Substitutions in a minibinder against a Boudabousia sensory transduction regulator

A phenylalanine on one strand of the target, a sensory transduction regulator from Boudabousia, lay beneath several hydrophobic side chains of an 88-residue helical minibinder. All structures were computed rather than measured, as was each judgment that binding rose, fell or held.

Target sequence: MTDQNNSLNTDSLVTPVTIERVAALFEAAGLNYQLDGGRISTGFGDVPMSIALDGGNTFLVFRAFWEANLDEHGKAVANAQIAERHAATFFPTFFTTEDETGTQVLADVNIFLGMPAEDGTPAGMTDQQLETLMGLFQMLENEVMTLSEAVNSNLG

Starting binder: GYEEVIERAKALARRMARKDPKFSAELFFEILEEVREFIEEKGGSLTREDLKEKFFQLYLKYGGRMTLSEIFALFYMKRQFIRAVEAQ

Backbone model:
Amino acid sequence: MTDQNNSLNTDSLVTPVTIERVAALFEAAGLNYQLDGGRISTGFGDVPMSIALDGGNTFLVFRAFWEANLDEHGKAVANAQIAERHAATFFPTFFTTEDETGTQVLADVNIFLGMPAEDGTPAGMTDQQLETLMGLFQMLENEVMTLSEAVNSNLG
Amino acid sequence: GYEEVIERAKALARRMARKDPKFSAELFFEILEEVREFIEEKGGSLTREDLKEKFFQLYLKYGGRMTLSEIFALFYMKRQFIRAVEAQ
């Protein structure tokens, strides 16, 4: 039963979703990125993003950053807008964090890959499946920009 | 100008490192030296867009090893330099 396991069409091969394999997609597409410390730093101009395996290699996590710098009023506006987005869309998960400069906003897409192998090897996808997931990266930028516009419109 | 922004950014990094043992002030001293060199290289032709691009490149270069607090500190510092160039 070798023909079903053979690489007769490499698009159908299921291979581990390693961070290096994801970075190779960025490289092939000519996208601006750096892989360091097991994390891809990337983004589209105004929206910095990161990609990493997390949860013991169980999830592929796409994260976008919005440097909102919101005060208490702005945070209340943002929380209301986040709730509206969560009720109306399939992704991302928006959440806030606090630092010395104010309230900032993160947006995550967490892709369950499956349970890793006992040696830690991540679960696999075909090239086509993984390339399809890369579309979420661009859609994530759109969702962050939509939220930021909604919040800014309601601040002033 | 920009020397004052650099010194305030160093002070912020020290303050954050005192509150959070995972925050590296030394990383930001290195980053701020790169920013100083960039500003000197651009001279009077420095623009807001130059600073946005430089800080995006710094995020690409360092972001993979940064904590969340460090990432947002980097973005905050970007804004302070942009405010300084817009005030000219």

Each mutant was compared with the parent, the best design up to that point. Substitutions were always in the binder.

Mutant 1. Leucine was put in place of Phe72, which lay in helix 4 against target Phe65, Glu67, Thr97, Gln104 and Leu106. Relative to the parent, this made a poorer predicted binder. No reliable pose emerged. Leucine may have covered this patch less fully while offering nothing to its polar residues.

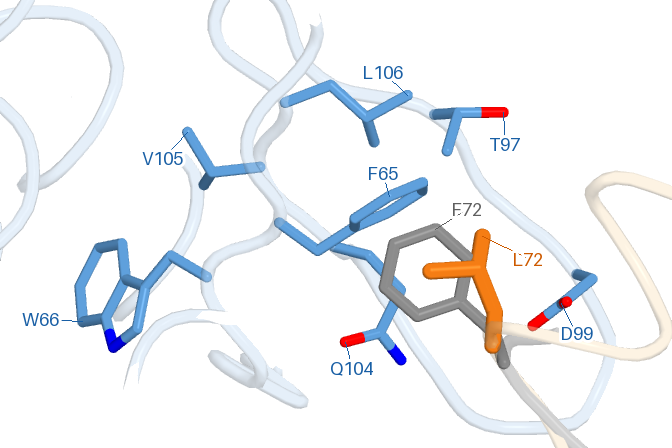
Leucine in place of Phe72 near target Phe65, Thr97, Gln104 and Leu106, with the old side chain gray, the new one orange and target residues blue. Dashes in these pictures mark polar contacts in a single prediction; the description keeps to bonds found in a majority of the models.

Mutant 2. Threonine was put in place of Phe75, a helix 4 residue resting on target Pro48, Phe65 and Glu67. Taken alone, this mutant was predicted to bind far less tightly than the parent. Its placement was uncertain; threonine was probably too short and polar to cover the proline and phenylalanine rings.

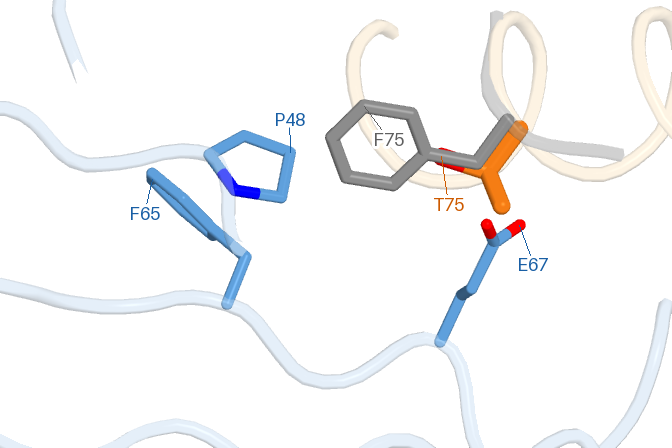
Threonine in place of Phe75, laid onto the parent's pose, with target Pro48, Phe65 and Glu67.

Mutant 3. Phenylalanine was put in place of Tyr76, which reached from helix 4 to Thr101 in a target loop. This form gripped the target less tightly in the prediction and had no dependable pose. The missing hydroxyl may have suited the polar loop, although it had shown no hydrogen bond to the target.

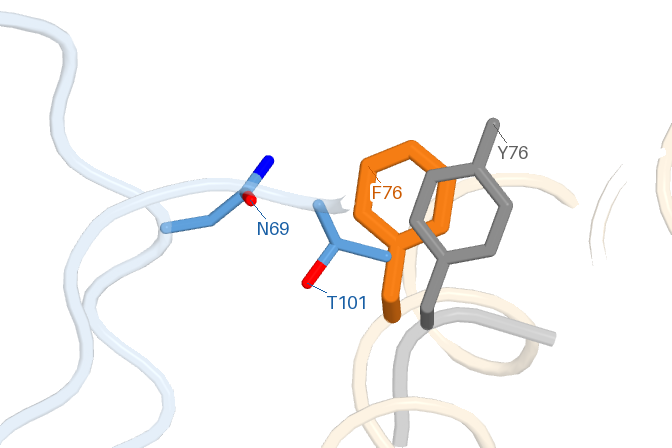
Phenylalanine in place of Tyr76, with target Asn69 and Thr101.

Mutant 4. Lysine was put in place of Met16, a helix 1 residue that only grazed target Glu100. Once this substitution was made, the binder was expected to hold the target more tightly, and it became the parent. Lysine also just brushed Glu100, so direct contacts did not explain the gain. A positive charge near this acidic loop may have helped.

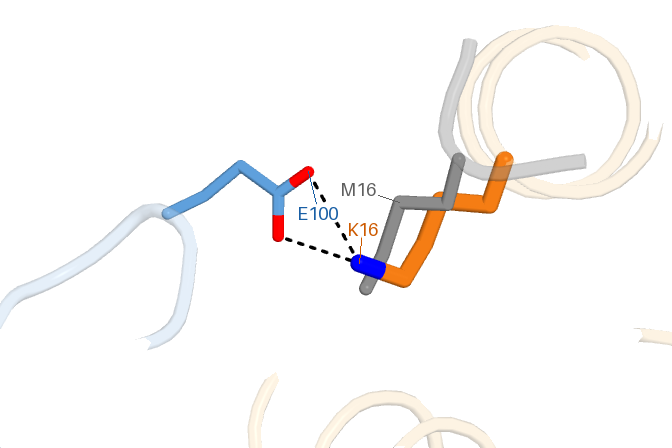
Lysine in place of Met16, with target Glu100.

Mutant 5. Isoleucine was put in place of Arg65, which ended helix 3 and lay against target Asp36 in a salt bridge. Predicted recognition of the target was far poorer, and the complex could not be modeled with confidence. A short hydrocarbon side chain presumably left the aspartate without its charged partner.

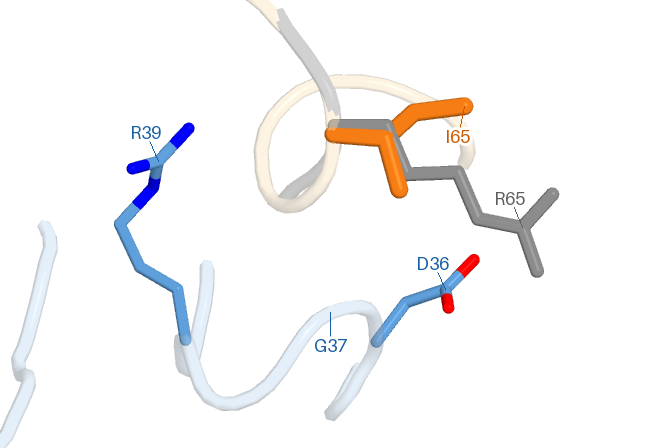
Isoleucine in place of Arg65, with target Asp36, Gly37 and Arg39.

Mutant 6. Arginine was put in place of Lys16, which made only glancing contact with target Glu100. The mutant was computed to be a worse binder than the parent. Arginine packed on Glu100 and formed a salt bridge with it, while binder Arg79 lost its packing on target Asn69. The contacts gave no clear explanation, but the new bridge may have added little because binder Arg15 and Lys19 already paired with that glutamate.

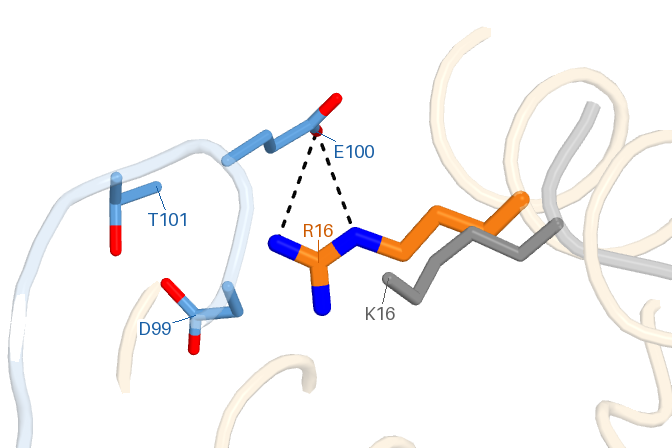
Arginine in place of Lys16, with target Asp99, Glu100 and Thr101.

Mutant 7. Leucine was put in place of Phe75, the ring over target Pro48, Phe65 and Glu67. Against the parent, this gave a poorer predicted binder. Leucine kept Pro48 and Glu67 but missed Phe65. Binder Lys78 lost its salt bridge to target Glu67, while binder Lys16 and Leu60 gained contacts with target Asp99 and Tyr33, respectively. The milder loss than with threonine suggested that hydrophobic bulk partly replaced the ring.

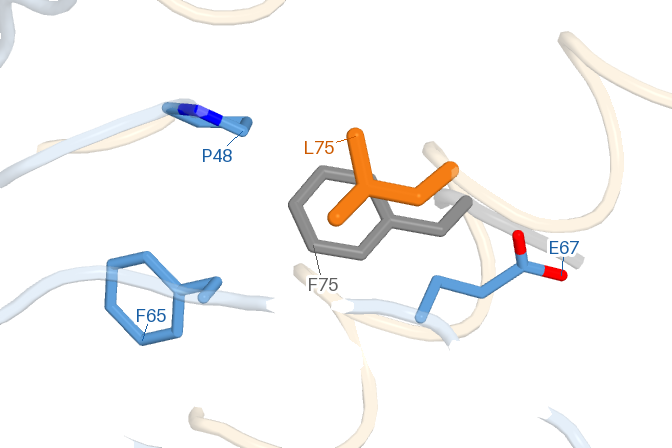
Leucine in place of Phe75, with target Pro48, Phe65 and Glu67.

Mutant 8. Tryptophan was put in place of Phe56, which sat in helix 3 over target Thr42 and Gly43. This mutant was expected to bind much less tightly than the parent, and no trustworthy pose was found. Glycine lets a ring lie close to a strand's backbone, and the larger indole may not have fitted there.

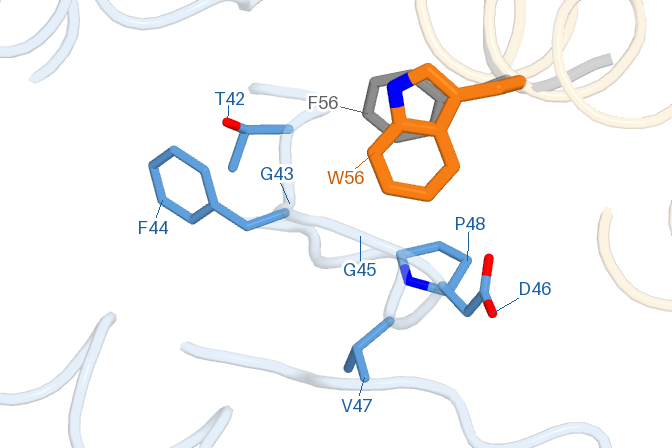
Tryptophan in place of Phe56, with the target segment from Thr42 to Pro48.

Mutant 9. Serine was put in place of Gly63, whose backbone in helix 3 was hydrogen-bonded to target Arg39. The serine form gripped more tightly in the prediction and became the parent, with Lys16 retained. It kept the backbone bond and added a hydrogen bond to target Ser41, the likely source of the gain. Binder Tyr59 also gained packing on target Phe65, and binder Arg65 on target Gly37.

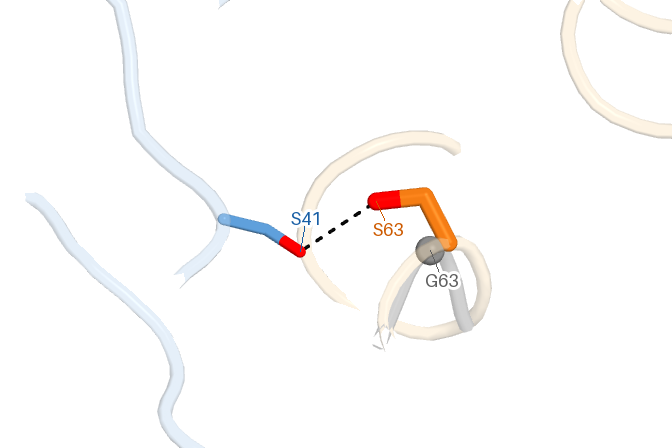
Serine in place of Gly63, with target Ser41.

Mutant 10. Alanine was put in place of Phe75, which covered target Pro48, Phe65 and Glu67. With this substitution made, the modeled grip was far looser, and the pose was unresolved. A methyl group probably left the patch uncovered, consistent with the need for bulk suggested by threonine and leucine.

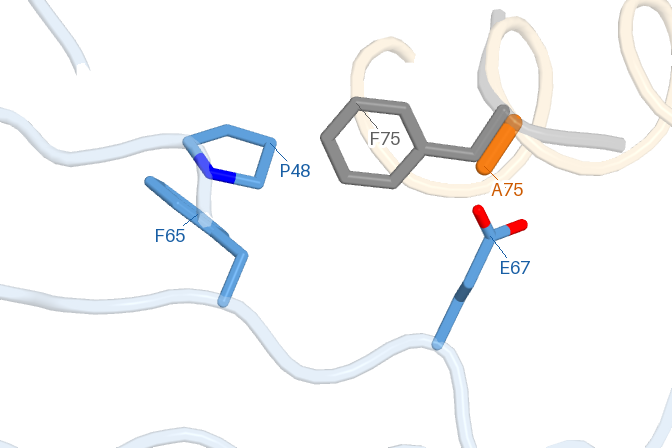
Alanine in place of Phe75, laid onto the parent's pose, with target Pro48, Phe65 and Glu67.

Mutant 11. Serine was put in place of Lys78, which formed a salt bridge from helix 4 to target Glu67. Computed recognition of the target was much poorer, with no reliable placement of the binder. Serine had neither the charge nor the reach of lysine, so loss of that ion pair was the likely cause.

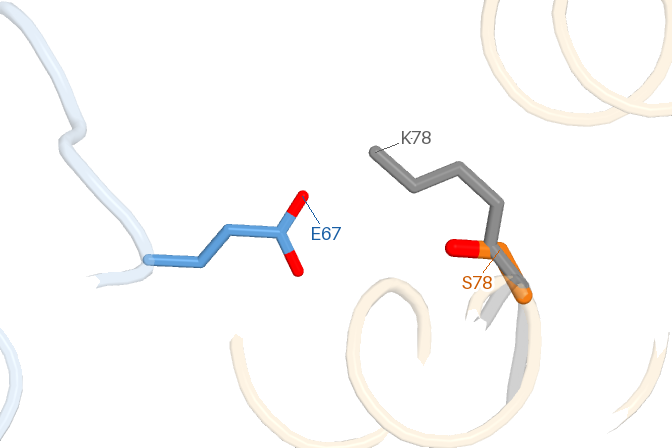
Serine in place of Lys78, laid onto the parent's pose, with target Glu67.

Mutant 12. Phenylalanine was put in place of Tyr59, a helix 3 residue that packed on target Ser41, Pro48 and Phe65 and was hydrogen-bonded to the backbone of target Met49. The mutant was predicted to be a far better binder and became the parent, retaining Lys16 and Ser63. The ring lost the hydrogen bond, kept its packing partners and added packing on Met49. Binder Leu12, Lys16 and Lys78 gained contacts with target Thr101, Asp99 and Glu67, respectively. Binder Phe72 left target Thr97, and binder Arg79 lost a salt bridge to target Glu67 and a hydrogen bond to target Asn69. Burying a hydroxyl in this largely nonpolar spot may have cost more than its bond repaid.

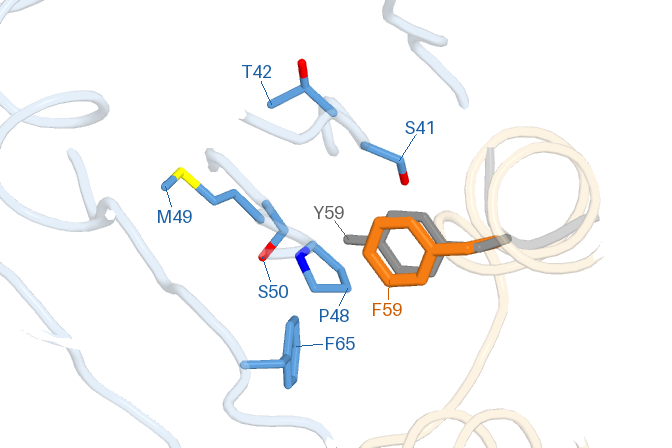
Phenylalanine in place of Tyr59, with target Ser41, Pro48, Met49 and Phe65.

Mutant 13. Asparagine was put in place of Phe59, which rested on target Ser41, Pro48, Met49 and Phe65. Relative to the parent, this made a far poorer predicted binder, without a convincing pose. A small polar amide was probably ill suited to the space the ring had filled.

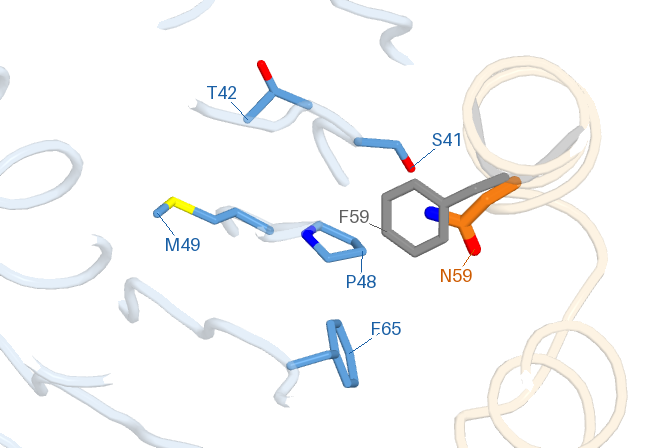
Asparagine in place of Phe59, laid onto the parent's pose, with target Ser41, Pro48, Met49 and Phe65.

Mutant 14. Asparagine was put in place of Phe72, which by then touched target Phe65, Gln104 and Leu106. The prediction was that this mutant might well bind about as tightly as the parent, which was kept. Asparagine was hydrogen-bonded to target Thr97 and Gln104 and packed on the latter, while binder Leu68 lost contact with target Phe65. Polar bonds, which leucine could not offer, apparently offset the lost packing, although leucine had been tested in an earlier parent.

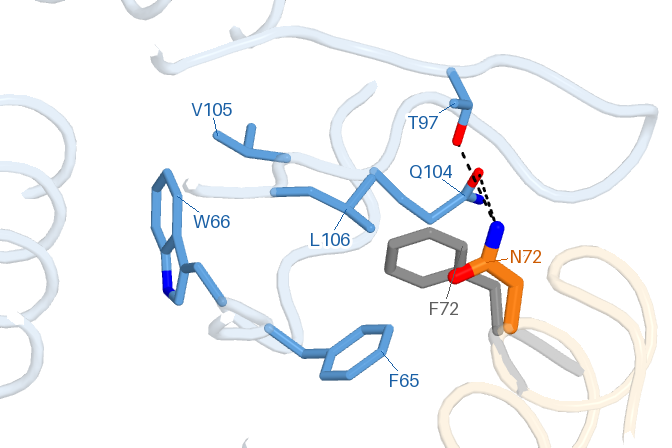
Asparagine in place of Phe72, with target Phe65, Thr97, Gln104 and Leu106.

Mutant 15. Leucine was put in place of Phe59, the ring against target Ser41, Pro48, Met49 and Phe65. The leucine form had a much weaker predicted grip and an uncertain pose. Taken with the asparagine and tyrosine results, this suggested that the spot needed the size and flatness of a ring as well as nonpolar character.

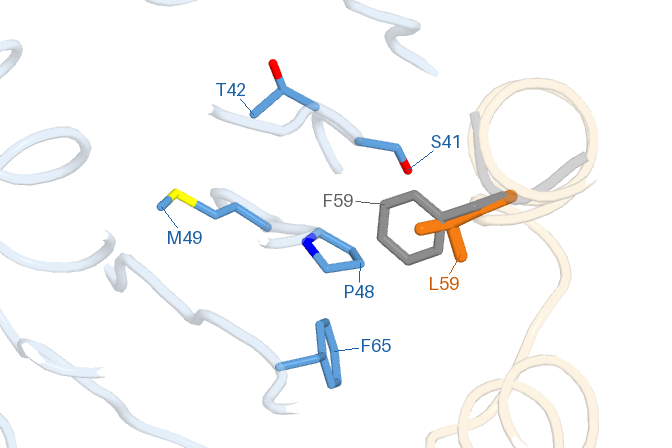
Leucine in place of Phe59, laid onto the parent's pose, with target Ser41, Pro48, Met49 and Phe65.

Mutant 16. Glycine was put in place of Ser63, which was hydrogen-bonded to target Ser41 and, through its backbone, to target Arg39. After this reversion, the binder was expected to grip far more loosely. The Arg39 bond survived, but the Ser41 bond was lost, along with the contacts that binder Leu12, Lys16 and Lys78 had gained in mutant 12. Binder Arg79 regained its salt bridge to target Glu67. The serine hydroxyl probably helped to seat the whole binder.

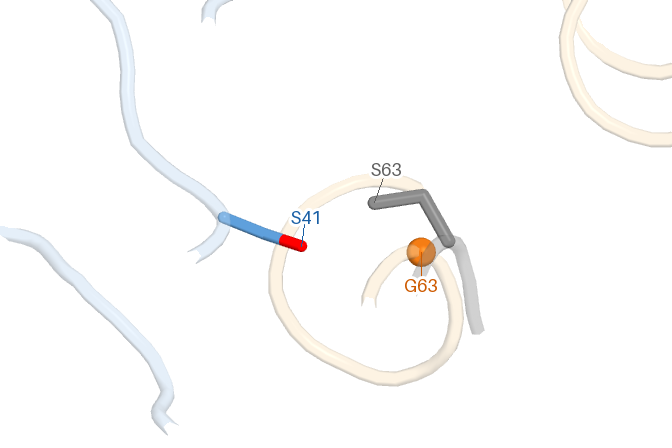
Glycine in place of Ser63, with target Ser41.

The best design was mutant 12, with lysine in place of Met16, phenylalanine in place of Tyr59 and serine in place of Gly63. It was predicted to bind far better than the starting binder, and its interface was modeled with confidence.

Final binder: GYEEVIERAKALARRKARKDPKFSAELFFEILEEVREFIEEKGGSLTREDLKEKFFQLFLKYSGRMTLSEIFALFYMKRQFIRAVEAQ

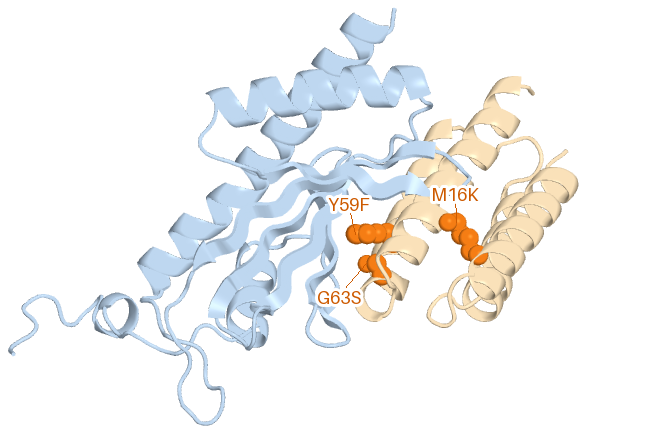
The final complex, with the target pale blue, the binder pale orange and side chains that differ from the start as orange spheres.

Overall, the predictions favored phenylalanines at binder positions 59 and 75, covering target Pro48 and Phe65, and at 56, over target Thr42 and Gly43. Around this core they favored Ser63 bonded to target Ser41, Arg65 paired with target Asp36, Lys78 paired with target Glu67, and Tyr76 beside target Thr101. Near the acidic Asp99 and Glu100 of the target, lysine at binder position 16 was preferred to methionine or arginine. Position 72 accepted either a ring or a hydrogen-bonding amide. The predictions argued against smaller side chains at 59 or 75, a ring hydroxyl at 59, tryptophan at 56, glycine at 63, leucine at 72, phenylalanine at 76, and removal of the positive charge at 65 or 78.